# Mutating an antibody Fv against 6-carboxy-5,6,7,8-tetrahydropterin synthase

A phenylalanine in a proline-containing loop was the landmark of this otherwise largely helical site on bacterial 6-carboxy-5,6,7,8-tetrahydropterin synthase. All structures and outcomes below were computed predictions, assessed at the interface, and none was measured.

Target sequence: MYYVTKRLEISAAHRLDLSYESKCTSMHGHNWIITVHCRAEELNADGMVVDFTDIKRTVLGALDHRCLNDILPFNPTAENIARWICDNVEHCYRVDVRESEGNTASYEKDL

Starting Fv: VH: QVQLVQSGAEVKKPGASVKVSCKASGYTFASYFMHWVRQAPGQGLEWMGYILPRALFIKYNEKFKGKATMTSDTSASTAYMELSSLRSDDTAVYYCARLGSPSDKRAYWGQGTTVTVSS VL: DIVMTQSPSTLSASVGDRVTITCKASQSVDYYLAWYQQKPGKAPKLLISDKSSLQSGVPSRFSGSGSGTEFTLTISSLQPDDFATYFCQQHTVSPVTFGQGTKLEIK

The predicted pose of the binder on its target:
Amino acid sequence: MYYVTKRLEISAAHRLDLSYESKCTSMHGHNWIITVHCRAEELNADGMVVDFTDIKRTVLGALDHRCLNDILPFNPTAENIARWICDNVEHCYRVDVRESEGNTASYEKDL
Amino acid sequence: QVQLVQSGAEVKKPGASVKVSCKASGYTFASYFMHWVRQAPGQGLEWMGYILPRALFIKYNEKFKGKATMTSDTSASTAYMELSSLRSDDTAVYYCARLGSPSDKRAYWGQGTTVTVSS
Amino acid sequence: DIVMTQSPSTLSASVGDRVTITCKASQSVDYYLAWYQQKPGKAPKLLISDKSSLQSGVPSRFSGSGSGTEFTLTISSLQPDDFATYFCQQHTVSPVTFGQGTKLEIK
Repeated sequence: MYYVTKRLEISAAHRLDLSYESKCTSMHGHNWIITVHCRAEELNADGMVVDFTDIKRTVLGALDHRCLNDILPFNPTAENIARWICDNVEHCYRVDVRESEGNTASYEKDL
Repeated sequence: QVQLVQSGAEVKKPGASVKVSCKASGYTFASYFMHWVRQAPGQGLEWMGYILPRALFIKYNEKFKGKATMTSDTSASTAYMELSSLRSDDTAVYYCARLGSPSDKRAYWGQGTTVTVSS
Repeated sequence: DIVMTQSPSTLSASVGDRVTITCKASQSVDYYLAWYQQKPGKAPKLLISDKSSLQSGVPSRFSGSGSGTEFTLTISSLQPDDFATYFCQQHTVSPVTFGQGTKLEIK
């Protein structure tokens, strides 16, 4: 099994629809740290699990400098963002999303 | 005032290709996902994928990889979906749609484009 | 993929009846469970977004409820204009998936 990891930073705004009152229900921004974990049993023709440039293009292309509530079809919690990235990056099995220092959510596909 | 206007009906022979257009107005075209959905005669709705024009980000439903090609022209606020190597089971109505999001829970659908593939 | 299963597939009812259409998801649907109405030759029309939010211009006899894996669309008193096919839709995860549809017919 081969593994690769790509760490990215994006700047994006979001707000959360919550069942209770919170400052998170107002639009606010973060510098998000996103770590994408991919694996494959066999390498592609170029000897890679997945091209790091493809991971970067997917994540930054969709999310960077965006209001996530405008483009994502769900309440944009760090957990839901992690799952979305994992579902949209080829060979991805885990994504970590840090919305701020000390606040990290992860999504990992079942083995 | 959001409006999605699709190209007209097409009749094609097996093996040909077709390109369906979807012209958007009333919003910032490049900033939102455009979805493509098909409906075969008498059947339900099948999601084909989406494109985010600003980023050239495209996600296909695995079922349609190799069959469908999605593109866009931001200067014309127009999304395109091309079907290749047409077969009779590609006969369907094809819709473009901007589906709901947390910031706008409304949905906007094109009128549909009927593609008929007959020998 | 989240499979959306509707019941019943066909429903016969009379004007004035109360009807309920059920949609079951194969996994939890956290957000953006939608209900559509479709008449022959027309694009789907959004009735209810986000499980229970009634769209502008949709009569108040339509309501949506449910959570997790089970959702319902209720029409409290059927009108002639309500005979159509109804679909549920999720977009919690890709791919977007639709229920197979429920055809509501006049008895």

Numbering runs sequentially along each chain, not by an antibody scheme. Binder residues are marked VH or VL, and unmarked residues belong to the target. Each variant was made from, and compared with, the best design so far, called the reference.

## VL T92L

VL T92 lay in CDR-L3 of the starting design, which had no reliable placement on the target. Bearing VL T92L, the binder was predicted to bind far more strongly, and it became the reference. The leucine rested against target F74 and R83, probably covering the aromatic ring and the arginine's aliphatic stem better than a short, polar threonine could.

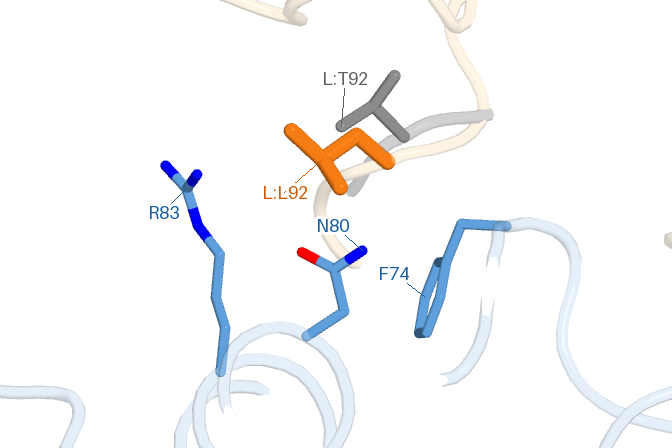
VL T92L beside target F74, N80 and R83, with the old side chain gray, the new one orange and target residues blue. Only one of the repeated predictions is pictured each time, with dashes for its possible hydrogen bonds; some don't hold up in repeat predictions, and the text doesn't count them.

## VL Y32D

In CDR-L1, VL Y32 lay against F74 and hydrogen-bonded to N80 and the N75 backbone. The predicted outcome of VL Y32D was a large loss of affinity, so the reference stood. No dependable complex emerged. Aspartate was probably too short to reach those partners and too polar to cover F74.

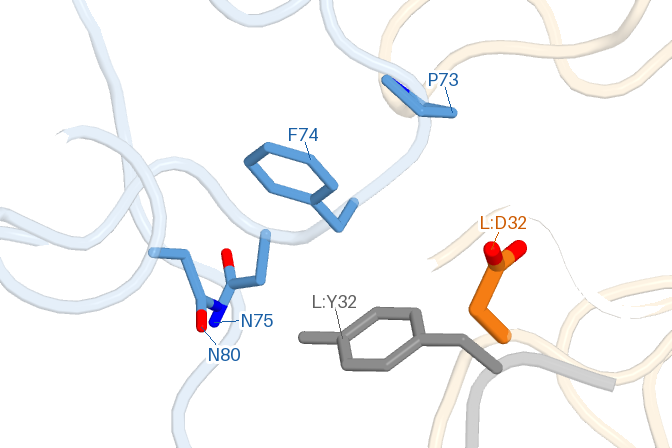
VL Y32D with target P73, F74, N75 and N80.

## VL L92D

VL L92D replaced the leucine that contacted F74 and R83. For predicted binding it was very harmful, and leucine was kept. The variant could not be placed reliably. Although aspartate might have paired with R83, the three residues compared here suggested that nonpolar contact mattered more.

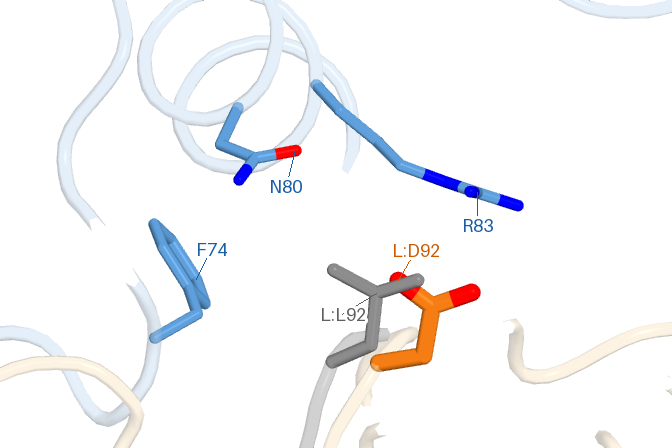
VL L92D, overlaid on the earlier pose, with target F74, N80 and R83.

## VH S31D, S101T and P102R

VH S31 in CDR-H1 grazed R66, D70 and I71. In CDR-H3, VH S101 touched D70 and hydrogen-bonded to the N69 and D70 backbone, while VH P102 met N69 and F74. The combination was modelled as strongly affinity-reducing and was dropped. Without a trustworthy structure, no single mutation could be blamed.

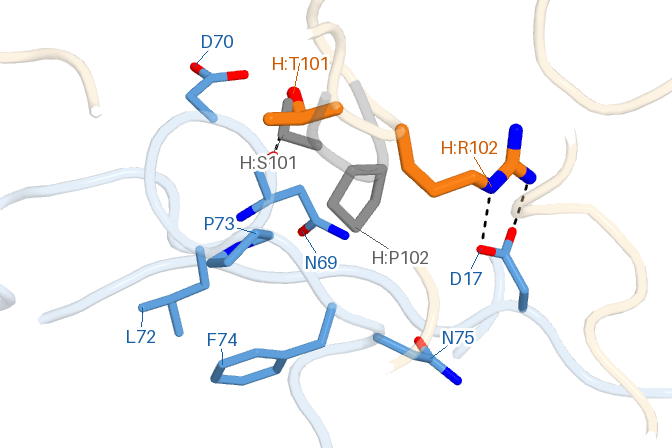
VH P102R and S101T near target D17, N69, D70 and F74.

## VH L56D and F57V, VL Y32W

In CDR-H2, VH L56 touched G61, and VH F57 covered T58, A62, W84 and N88. VL Y32 engaged F74, N75 and N80. This variant was predicted to bind worse and was set aside.

VH D56 made a backbone hydrogen bond to R57, VH V57 reached only T58 and W84, and contacts around G61 and R66 rearranged. VL W32 leaned on F74 and N75 without tyrosine's hydrogen bonds, one possible source of the loss.

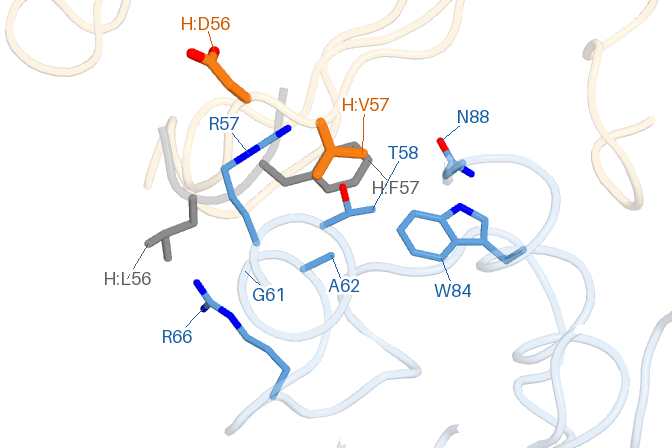
VH F57V and L56D near target R57, T58, G61 and W84.

## VH Y50R and L52Y, VL S94R

VH Y50 hydrogen-bonded to W84 and N88, VH L52 touched A62 and R66, and VL S94 hydrogen-bonded to D87 and N88. Predicted affinity fell steeply, leaving the reference in place. No convincing arrangement was found, perhaps because the new side chains crowded the target helices.

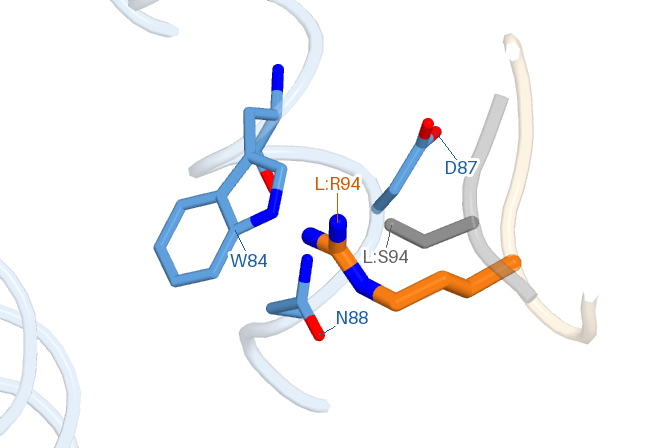
VL S94R, overlaid on the earlier pose, with target W84, D87 and N88.

## VH S101Q, VL Y31L and H91M

VH S101 held the N69 and D70 backbone, VL Y31 brushed N75, and VL H91 lay against P73, hydrogen-bonding to its backbone. With these mutations, the binder was expected to bind less strongly, and they were discarded.

The Fv sat differently, with VH Q101 on F74, VL L31 on D87 and VL M91 on P73. Losing hydrogen bonds to the target backbone may have loosened the earlier arrangement.

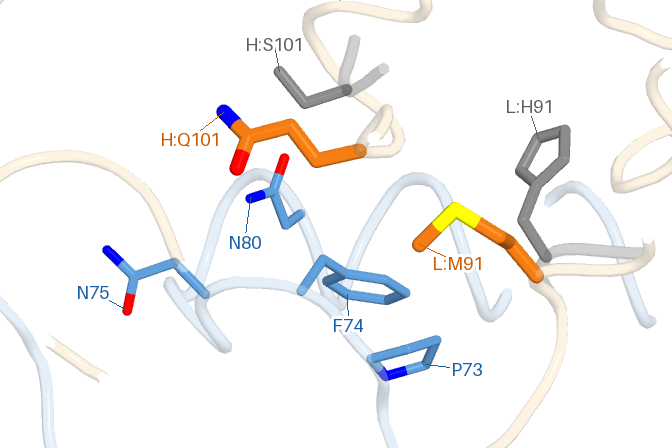
VH S101Q and VL H91M near target P73 and F74, with the old binder overlaid on the new pose.

## VL Y31F

VL Y31F removed the hydroxyl from a tyrosine that only skimmed N75. The prediction was essentially no change in affinity, and the reference was retained. The phenylalanine made no persistent contact, consistent with a peripheral position.

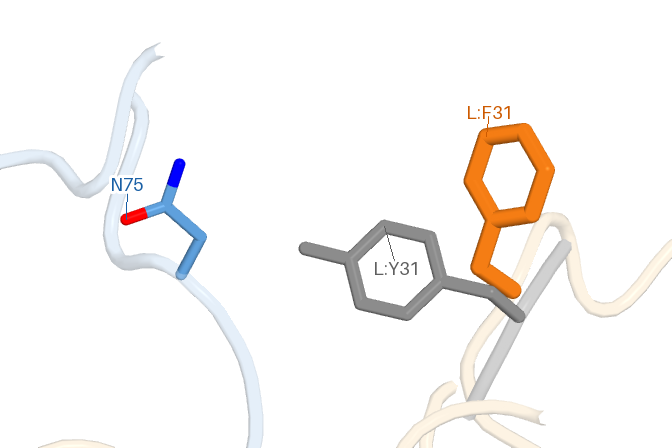
VL Y31F beside target N75.

## VH S101N and S103D, VL H91V

VH S101 and VH S103 both hydrogen-bonded with N69 and D70, and VL H91 with the P73 backbone. For modelled binding, replacing them was severely harmful, and the reference stayed. The binding geometry became uncertain. Repulsion between VH D103 and target D70 was a plausible cause, but was not isolated.

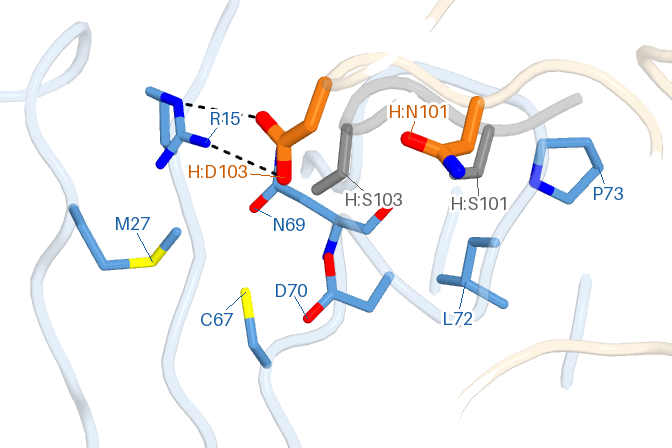
VH S103D and S101N near target N69, D70 and P73.

## VH K59Y

VH K59, in CDR-H2, hydrogen-bonded to the D87 backbone. VH K59Y was computed to be strongly affinity-reducing, so lysine remained. The tyrosine settled against N88 without that bond, and contacts at G61 and R66 rearranged. A flexible lysine probably reached the backbone carbonyl where a rigid ring could not.

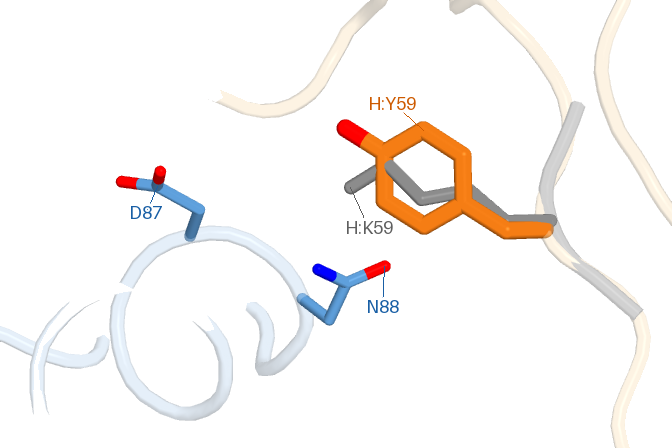
VH K59Y with target D87 and N88.

## VH L52V and S103T, VL S28T

VH L52 contacted A62 and R66, VH S103 bonded to N69 and D70, and VL S28 grazed R83. The variant was predicted to bind much worse and was not kept.

The Fv shifted, VH T103 hydrogen-bonded to N80 instead, and VH V52 and VL T28 had no lasting contacts. VH Y50 also lost its bond to W84, suggesting that even conservative mutations could disturb distant contacts.

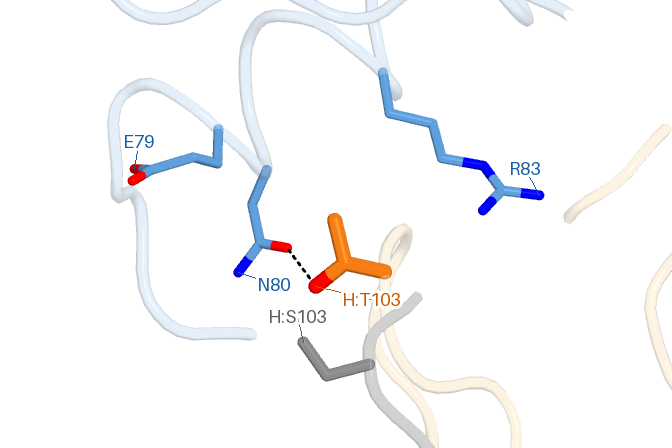
VH S103T near target E79, N80 and R83, with the old binder overlaid on the new pose.

## VH S103Y

VH S103 paired backbone to backbone with N69 and made further hydrogen bonds to N69 and D70. With VH S103Y alone, predicted affinity fell sharply, and serine was retained. The complex was poorly defined, and the likeliest explanation was a space too tight for a ring.

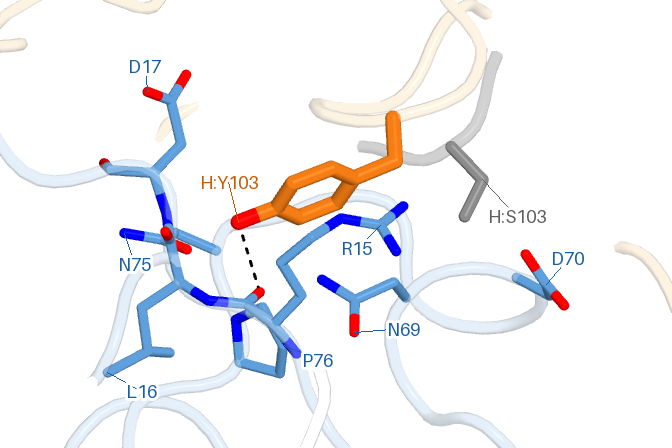
VH S103Y near target D17, N69 and D70.

## VH A30I and S103K, VL Y32F

VH A30 made a backbone hydrogen bond to R66, VH S103 held N69 and D70, and VL Y32 engaged F74, N75 and N80. Bearing these mutations, the binder was predicted to bind far less strongly, and none was adopted. No credible placement resulted. Lysine's length or the missing tyrosine hydroxyl could have contributed.

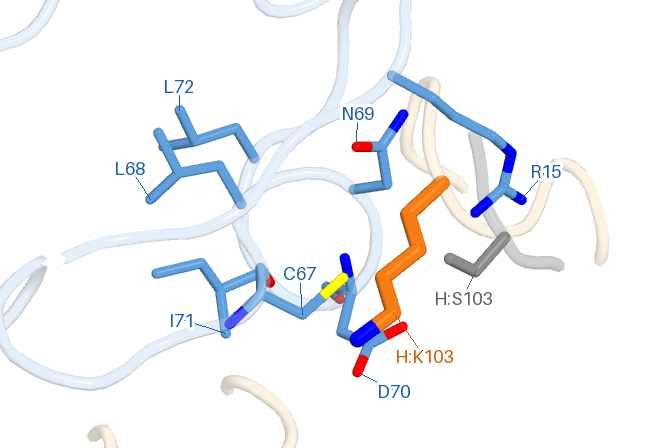
VH S103K, overlaid on the earlier pose, near target N69, D70 and I71.

## VH P102R, VL H91Y and V93S

VH P102 touched N69 and F74, VL H91 bonded to P73, and VL V93 lay against R83. The predicted outcome was a gain of affinity, making this variant the reference.

VH R102 formed a salt bridge with D17, paired its backbone with N69 and L72, hydrogen-bonded to the P73 backbone, and stretched along N69 and P73 through N75. VL Y91 still touched P73 without a hydrogen bond, VL S93 bonded to D87, and contacts at G61 and R66 changed hands. Replacing proline frees a backbone NH, which may have helped alongside the new charge, though the mutations were not separated.

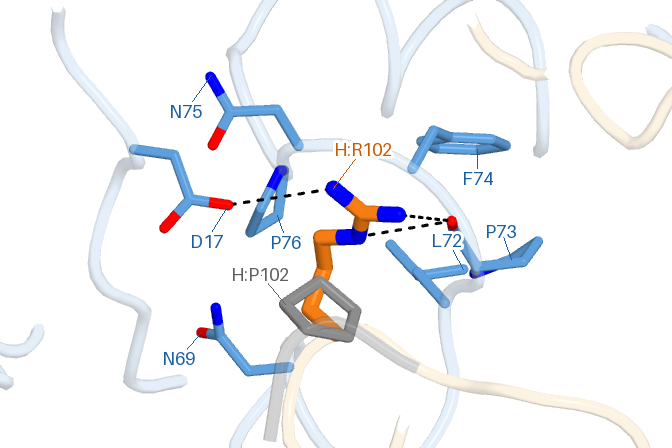
VH P102R near target D17, N69, L72, P73 and F74.

## VH S31D and F57V, VL S94L

VH S31 now made a backbone hydrogen bond to R66, VH F57 covered T58, W84 and N88, and VL S94 bonded to D87 and N88. For predicted binding, the combination was beneficial and was carried forward.

VH D31 kept the R66 bond, VH V57 rested on T58 and G61, and VL L94 held D87 but lost the N88 bond. These contacts did not clearly explain the gain, although aspartate may have complemented the charge of R66.

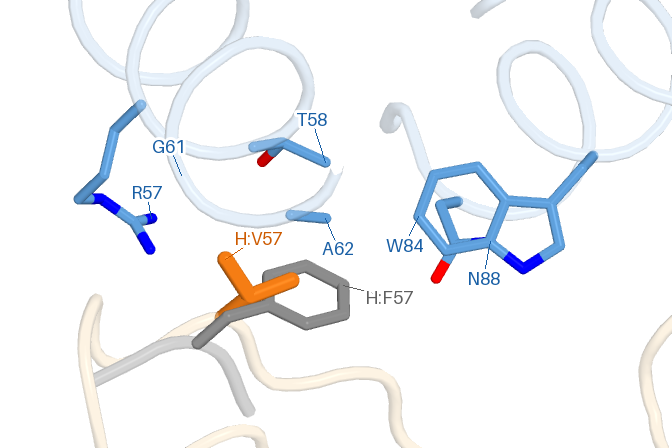
VH F57V near target T58, G61, W84 and N88.

## The design and what the target wanted

The best design overall combined VH S31D, F57V and P102R with VL H91Y, T92L, V93S and S94L. It had a confidently modelled interface and was predicted to bind far better than the start.

Its sequence: VH: QVQLVQSGAEVKKPGASVKVSCKASGYTFADYFMHWVRQAPGQGLEWMGYILPRALVIKYNEKFKGKATMTSDTSASTAYMELSSLRSDDTAVYYCARLGSRSDKRAYWGQGTTVTVSS VL: DIVMTQSPSTLSASVGDRVTITCKASQSVDYYLAWYQQKPGKAPKLLISDKSSLQSGVPSRFSGSGSGTEFTLTISSLQPDDFATYFCQQYLSLPVTFGQGTKLEIK

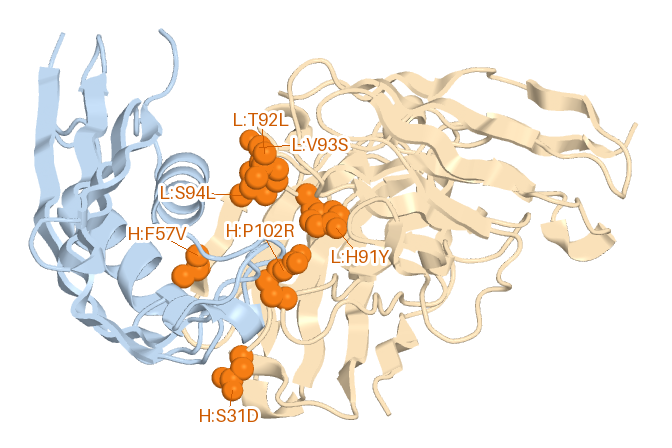
The whole complex, with the target pale blue, the binder pale orange and side chains differing from the start as orange spheres.

Around target F74 and R83, the predictions favored nonpolar leucine at VL 92 and tyrosine at VL 32, and strongly disfavored aspartate at either. At N69 and D70, they favored small hydroxyl side chains: every variant replacing VH S101 or VH S103 fared worse, though only VH S103Y was tested alone. Along the helix bearing W84, D87 and N88, they favored keeping the hydrogen-bonding VH K59 and, less certainly, VH Y50.

A long, positive side chain at VH 102, reaching D17, was favored in combination. Yet VH P102R, S31D and F57V each appeared in both a losing and a winning variant, so a failed combination did not rule out its members. Overall, the predictions favored covering the F74 loop and preserving hydrogen bonds to the target backbone, while avoiding added bulk at the CDR-H3 serines.